A tyrosine on a long helix of the target, a bacterial cyclic nucleotide-binding domain-containing protein, sat at the heart of this site, where both helices of a 76-residue minibinder met it with aromatic side chains. Every structure and binding outcome here was computed, and none was measured.

Target sequence: MQVQERLESQELFGFLLPKQIDSISNTAQDVRYKSGDIVYSQGEPAEFIYAVLEGEVMLRLPGKGGLSVPIDVATAGTMFGSCLCFDIATYSTTAQCTRDSKLLKIEAVAFKNLMDRDLRMGYSMQRRISSIYFKRYLDTMSKLQTMVMSLPVEAE

Starting binder: GKKERIKERVEIIKEIYRIFSRQFRQLIKRIEELIKSIKDPKSKKELEKQRKQLNQHMKDFYLLIVALIERQLEKR

This is the structural model for those sequences.
């Protein structure tokens, strides 16, 4: 299956014109991970963005003593690692596959340049990226509320 | 002890706030760049609506973070 055809079927890219999909396809690589694999760690240079084709990727804060604070879970049709599209130099979270996964790996600078040069594509992609981060924000608010309510403080 | 565990929880909450507030500010910055560049009035209006929504979400998030930290500190 061509990368172009898979991009056209994804919710994130399905509204783009064929030439816009071609531009993304020319800058994208298929990469595969096994369950448990780390795609990137918090603090690493944010050189790539990723779109999920298959599988599941957890975005988390690494904790001490095995603690992990999940921020979001990215599944097919979503993207993560868009730090350079937002002028953020390093990844804010660790991305870890929770299933065998197929991702599209896209150079963040190249993607930002496409959005800047094709303002219609840039507008459409910006709306989708903002929607992804709004959902992530809402999910994180819910998790924070649950975490505070479930923490044992009175168990001394 | 208990005071150390409460401090750790507060620091985690603060770190989450720093991450999301930085992400929201960068989203707003990118939207403002697009508003300057895009000529279509409907697209500008939609981007301005997104900017206002992001600013409101930042305020709501800040208030939630403050309330969560206060709840942690009220546990003796």
């Amino acid at each position: 299956m061509q990368v172009q055809e898979r991009l056209e079927s994804q919710e994130l890219f399905g509204f783009l014109l064929p030439k816009q999909i071609d531009s993304i396809s020319n800058t994208a690589q298929d990469v595969r991970y096994k369950s448990g694999d780390i795609v990137y760690s918090q603090g690493e240079p944010a050189e790539f963005i990723y779109a999920v084709l298959e599988g599941e990727v957890m975005l988390r804060l690494p904790g001490k003593g095995g603690l992990s604070v999940p921020i979001d879970v990215a599944t097919a049709g979503t993207m993560f690692g868009s730090c350079l599209c937002f002028d953020i130099a390093t990844y804010s979270t660790t991305a870890q596959c929770t299933r065998d996964s197929k991702l599209l790996k896209i150079e963040a600078v190249a993607f930002k340049n496409l959005m800047d040069r094709d303002l219609r594509m840039g507008y459409s992609m910006q709306r989708r990226i903002s929607s992804i981060y709004f959902k992530r924000y809402l999910d994180t608010m819910s998790k924070l509320q649950t975490m505070v309510m479930s923490l044992p403080v009175e168990a001394e | 002890g208990k005071k150390e565990r409460i401090k750790e929880r507060v620091e985690i909450i603060k770190e989450i706030y720093r991450i999301f507030s930085r992400q929201f500010r960068q989203l707003i910055k990118r939207i403002e760049e697009l508003i300057k560049s895009i000529k279509d009035p409907k697209s500008k209006k939609e981007l301005e609506k997104q900017r206002k929504q992001l600013n409101q979400h930042m305020k709501d998030f800040y208030l939630l973070i403050v309330a969560l930290i206060e709840r942690q500190l009220e546990k003796r």

That tyrosine was target Y137. Below, target residues are labelled as such, and all others belong to the binder. Each round was compared with the parent sequence, meaning the best design up to that point.

Round 1 tried R9L/R30N in the first helix. R9 had touched target L151 and hydrogen-bonded to the backbone of target P152, while R30 had formed a salt bridge with target D116, near target K112 and Q126. Predicted binding was essentially unchanged, and the parent sequence stayed. L9 met target M147 and L151, and N30 hydrogen-bonded to target Q126. These contacts, plus relief from the nearby positive charge, may have offset the lost bonds.

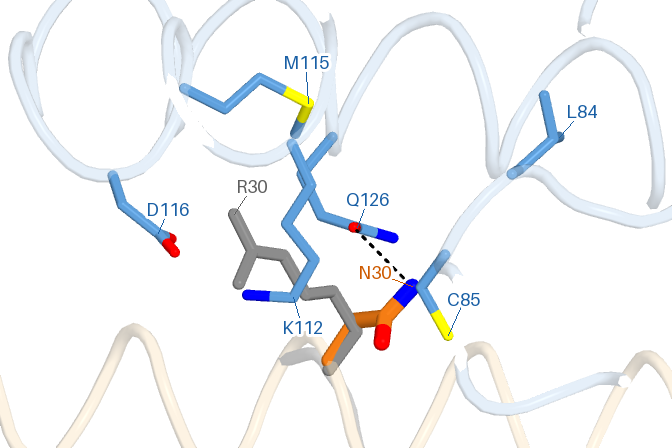
R30N near target K112, D116 and Q126, with the old side chain gray, the new one orange and target residues blue. The close-ups each come from a single predicted structure, whose polar contacts are dashed; some don't hold up in repeat predictions, and the text doesn't count them.

Round 2 tested K2F/I16F. K2 had rested on target V153, and I16 on target L61 and L144. The pair was inferior by the score and was dropped. The binder could not be placed reliably, so crowding at position 16 was only a guess.

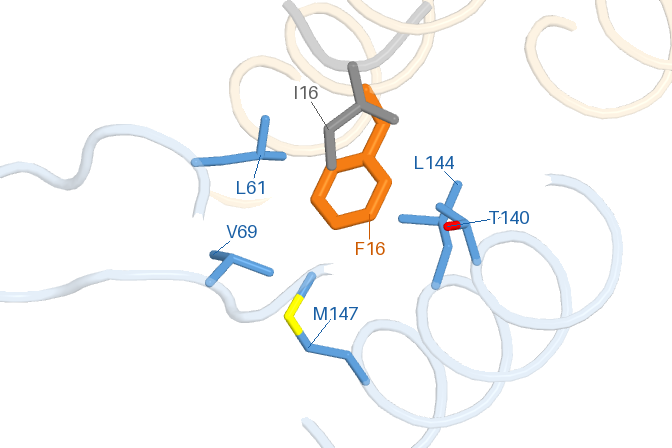
I16F among target L61, V69 and L144.

Round 3 made Q26G, removing a first-helix side chain that had lain against target loop residues F86, D87 and I88. The swap was predicted to strengthen binding and was kept. G26 only grazed target F86, which R30 now contacted. Glycine usually costs helix stability, but here it may have let the loop settle more comfortably.

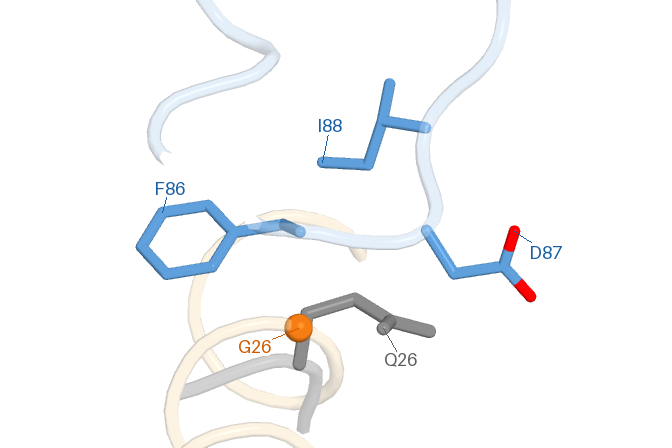
Q26G beside target F86, D87 and I88.

Round 4 combined I16L/G26V/Q50Y/H57W. I16 had contacted target I71 and L144, G26 had skimmed target F86, and in the second helix Q50 and H57 had met target R127 and F134, respectively. The variant was far inferior by the score and was discarded. No dependable binding arrangement emerged. Added bulk, including at position 26, was a plausible cause, but no swap was isolated.

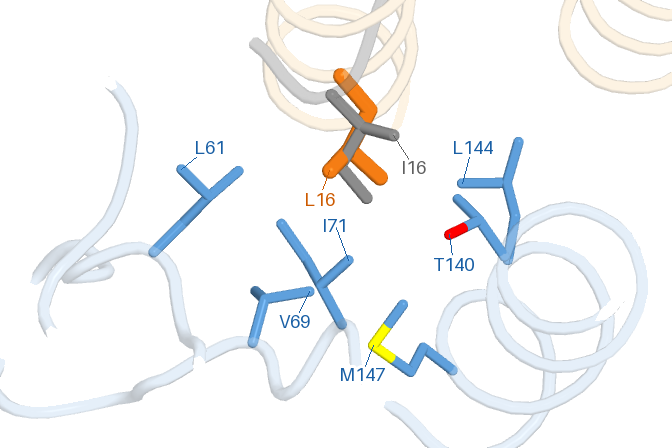
I16L among target L61, I71 and L144.

Round 5 brought E46N/L64F to the second helix. E46 had only brushed target Y123 and R127, and L64 had leaned on target M141. Predicted binding strengthened, and both swaps entered the parent sequence. N46 lay against target Y123 and hydrogen-bonded to it, while F64 spanned target M141 and L144. Either gain could have outweighed the lost hydrogen bond between E15 and target Q42.

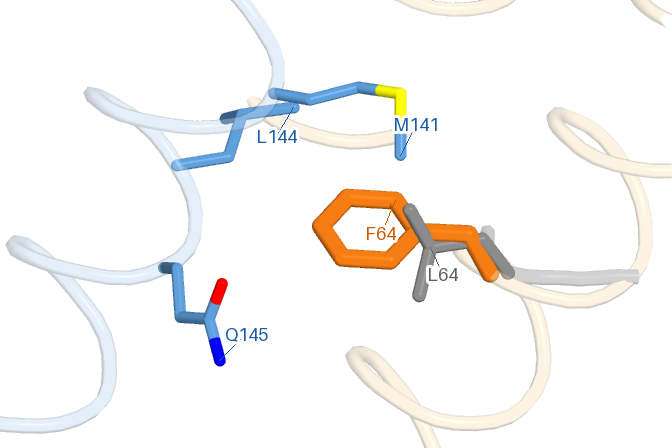
L64F beside target M141, L144 and Q145.

Round 6 tried R9V/L34K, where R9 had touched target L151 and L34 had touched target Q126. The pair was predicted to weaken binding and was not kept. V9 retained its partner, and K34 gained a salt bridge to target D116 and a hydrogen bond to the backbone of target M115. However, I16, R30 and S37 lost packing contacts, which suggested that the new polar bonds came at the expense of fit.

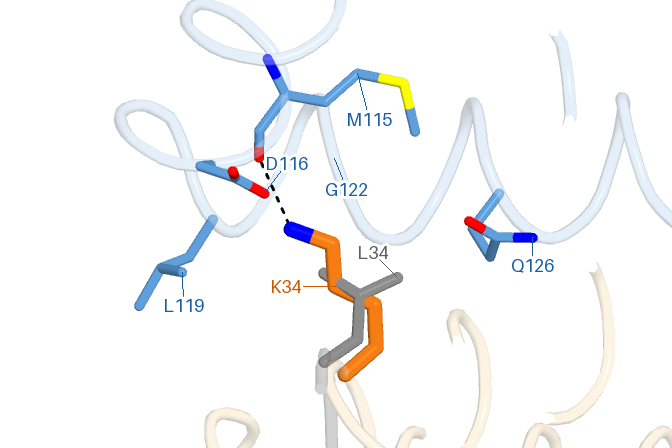
L34K near target M115, D116 and Q126.

Round 7 tested R5E/Q50L. R5 had made glancing contact with target E154 and A155, and Q50 had sat against target S130. This design was superior by the score and became the parent sequence. E5 had no lasting partner, whereas L50 covered target R127 and S130, and E15 regained its hydrogen bond. Leucine probably suited the arginine's hydrocarbon stem, although R5E may also have contributed.

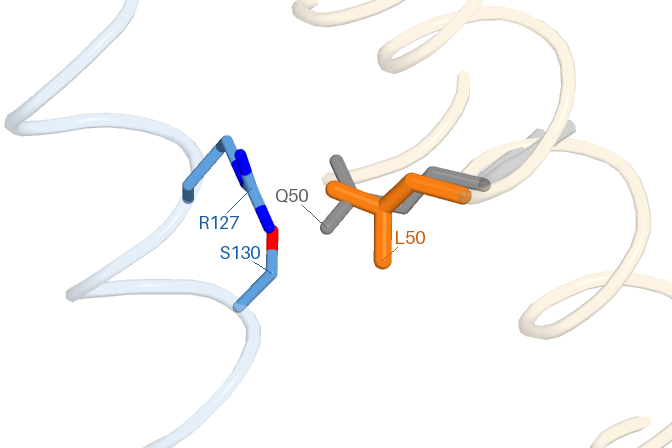
Q50L beside target R127 and S130.

Round 8 made R9Y alone, at a point when R9 only grazed target L151. Predicted binding weakened, so arginine stayed. Y9 settled against that leucine, but packing was lost between I13 and target M147 and between N46 and target Y123. The ring may have gained its contact by shifting the binder.

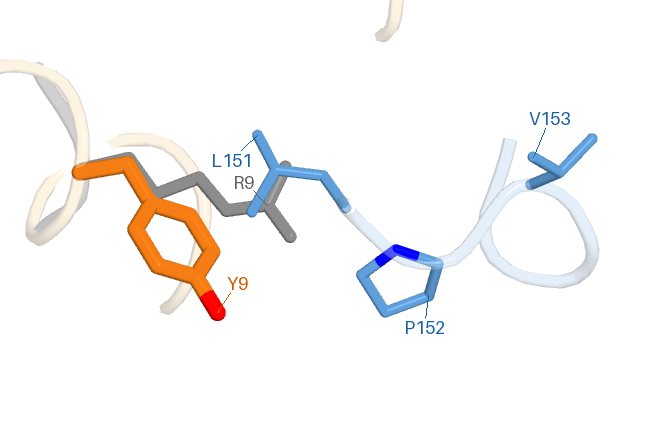
R9Y near target L151, P152 and V153.

Round 9 combined K2F/R9K/S37M/Q72L. K2 had lacked a stable partner, R9 had brushed target L151, S37 had met target L119, and Q72 had met target V148. The set was predicted to strengthen binding and was carried forward. F2 lay on target P152 and E154, K9 reached target M147 and L151, and M37 and L72 kept their predecessors' partners. K75 also joined in at target V148. Better matching of nonpolar surfaces seemed likely, though the credit belonged to the group.

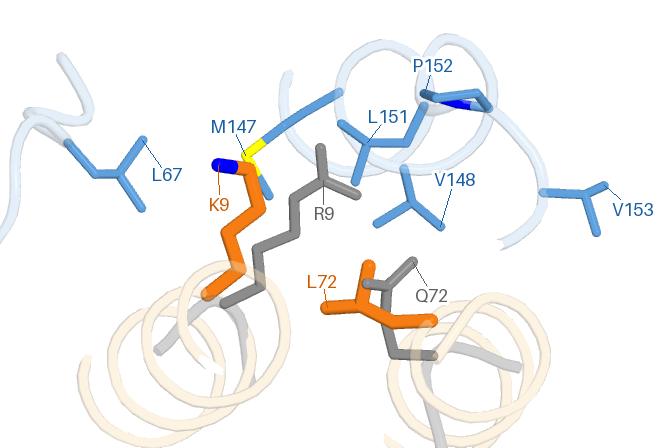
R9K and Q72L with target M147, V148 and L151.

Round 10 tried N46M/L47P early in the second helix. Both old residues had touched target Y123, N46 with a hydrogen bond. The result was inferior by the score and was set aside. Both replacements still reached the ring, but the hydrogen bond vanished, and I38 and S43 lost their hold on that tyrosine. Proline, which lacks a backbone NH, may have distorted the helix.

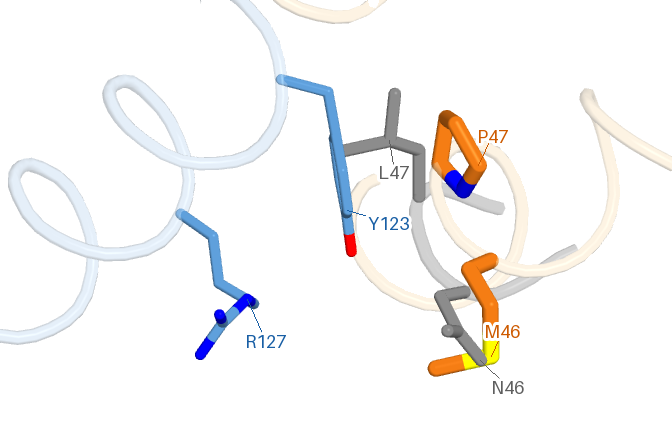
N46M and L47P beside target Y123 and R127.

Round 11 tested F2L/D60Q. F2 had covered target P152 and E154, and D60 had skimmed target Y137. The variant was about level by the score, leaving the parent sequence in place. L2 found no regular partner and Q60 stayed marginal, hinting that the contacts at position 2 were dispensable.

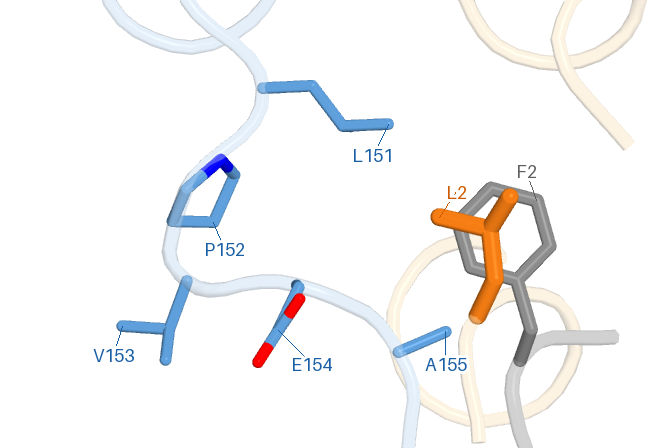
F2L near target P152, V153 and E154.

Round 12 made R30F/R76Q. R30 had bridged to target D116 and rested on target F86 and Q126, while the terminal R76 had no consistent contact. The pair was predicted to weaken binding greatly and was rejected. F30 met target K112, M115 and Q126, and Q76 grazed target E154. Since asparagine had been tolerated at position 30 in round 1, a rigid ring among charged residues seemed a better explanation than the lost salt bridge alone.

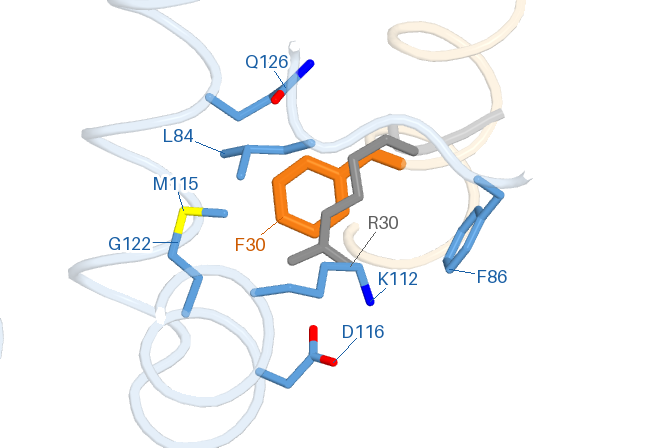
R30F among target K112, M115, D116 and Q126.

Round 13 combined I12M/R30I/S43G/F61E. I12 had touched target V69, R30 had paired with target D116, S43 had met target Y123, and F61 had covered target Y137 and M141. This set was far inferior by the score and went no further. The prediction gave no trustworthy placement. Putting a charge on the nonpolar patch under F61 was one suspect, and removing polarity at position 30 was another.

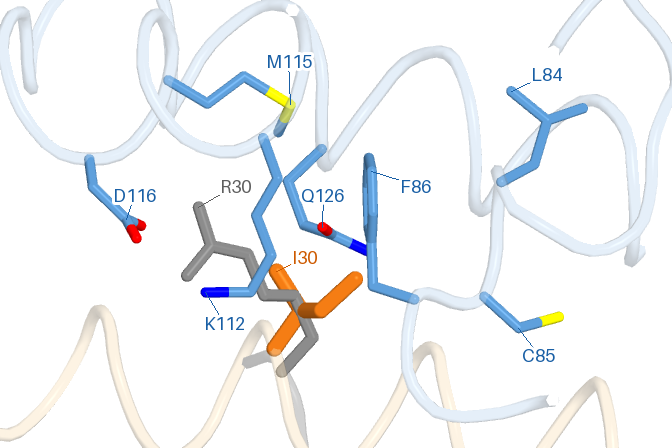
R30I, with the variant laid onto the earlier design's pose, near target F86, D116 and Q126.

Round 14 tried E8D/R22P/L54E/D60S. E8 had no persistent contact, R22 had leaned on target I88, and L54 and D60 had brushed target S130 and Y137, respectively. Predicted binding hardly moved, and none of the swaps was kept. E54 hydrogen-bonded to target S130, P22 only skimmed target I88, and D8 and S60 stayed peripheral. The new bond may have balanced losses such as those at K75, but the contacts did not explain why a helical proline was tolerated.

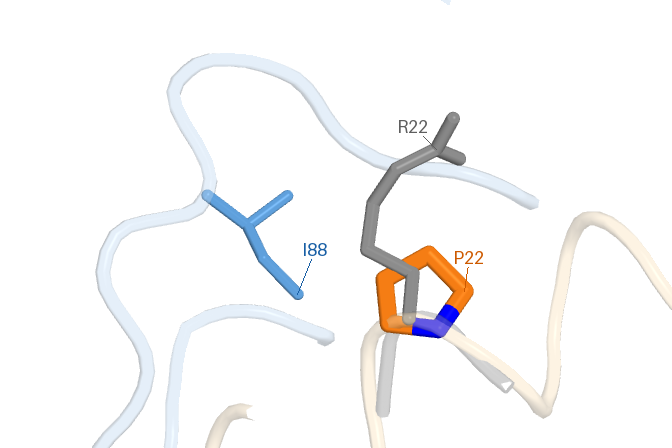
R22P beside target I88.

Round 15 tested F2S/I31Y. F2 had lain on target P152 and E154, and I31 on target Q126. The pair was predicted to weaken binding and was dropped. S2 disengaged, while Y31 kept the old contact and hydrogen-bonded to target S130. Packing was lost at N46, H57 and K75, so the larger ring may have nudged the second helix away.

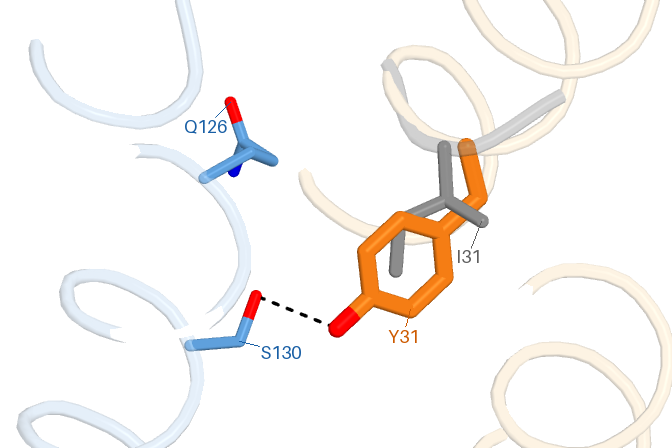
I31Y beside target Q126 and S130.

Round 16 made I16V, trimming a residue that had contacted target L144. It was roughly equal by the score, and isoleucine stayed. V16 still reached the same leucine, so a smaller beta-branched side chain apparently sufficed.

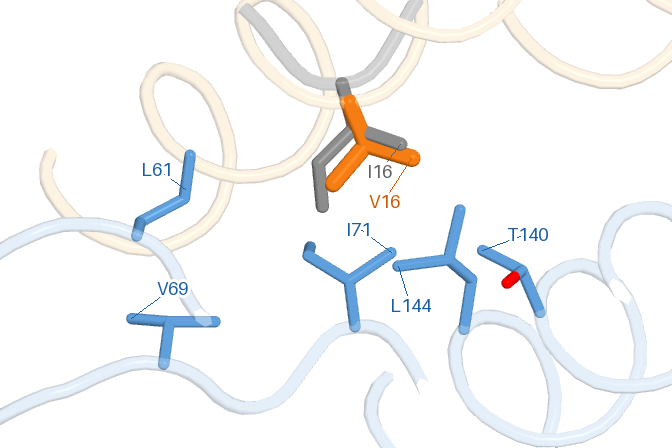
I16V among target L61, I71 and L144.

Round 17 tried F20Y/F64M. F20 had nestled among target I71, R136, Y137 and T140, and F64 had covered target M141 and Q145. The variant was inferior by the score, so both phenylalanines remained. Y20 kept its neighbours and added a hydrogen bond to target T140, while M64 held only target M141. The cost could have come from burying a hydroxyl, losing the broad ring at position 64, or both.

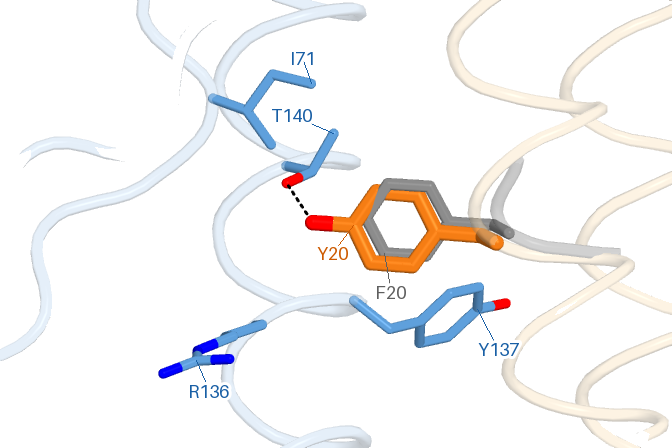
F20Y among target I71, R136, Y137 and T140.

Round 18 tested S43E/L54H in the second helix. S43 had rested on target Y123, and L54 had lightly touched target S130. The pair was predicted to strengthen binding and was adopted. E43 kept the tyrosine contact and formed a salt bridge with target R120, while H54 sat against target S130 and hydrogen-bonded to it. Both plausibly supplied partners for polar groups already within reach.

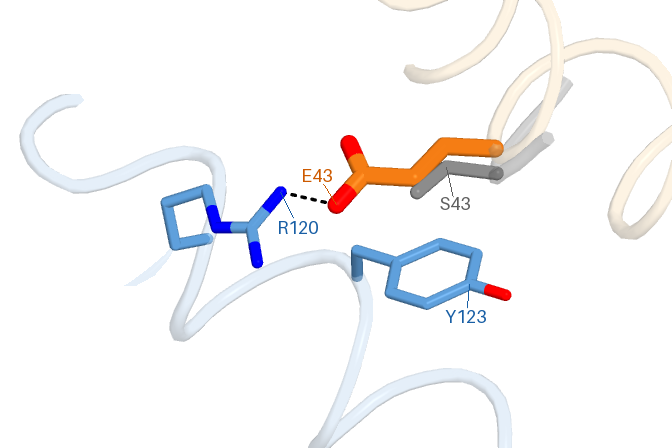
S43E beside target R120 and Y123.

That design was the best overall. It carried K2F/R5E/R9K/Q26G/S37M/S43E/E46N/Q50L/L54H/L64F/Q72L, was far superior to the start by the score, and had a confidently predicted interface.

Final binder: GFKEEIKEKVEIIKEIYRIFSRQFRGLIKRIEELIKMIKDPKEKKNLEKLRKQHNQHMKDFYLFIVALIERLLEKR

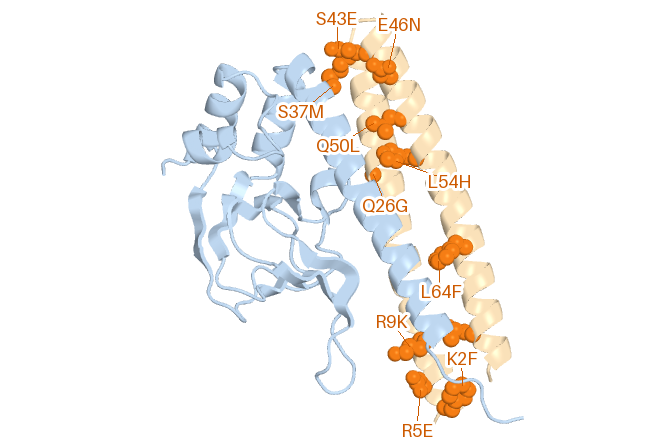
The whole final complex, with the target pale blue, the binder pale orange and side chains that differ from the start as orange spheres.

Overall, the predictions favored an aromatic core of F20, F24, H57 and F61 around target Y137, extended by F64, L68 and L72 along target M141, L144 and V148. Isoleucine or valine suited position 16, and glycine beat glutamine at position 26, the only gain traced to a single swap. As parts of combined changes, the predictions favored lysine at 9, methionine at 37 and leucine at 50, along with an acid at 43 for target R120 and hydrogen-bonding side chains at 46 and 54 for target Y123 and S130. Position 30 did best when polar.

The predictions disfavored tyrosine at 9. Less certainly, because these swaps came with others, they also disfavored phenylalanine or leucine at 16, tyrosine at 20 or 31, hydrophobic residues at 30, lysine at 34, proline at 47, an acid at 61 and methionine at 64. New hydrogen bonds and salt bridges tended to accompany gains only when the surrounding packing largely survived.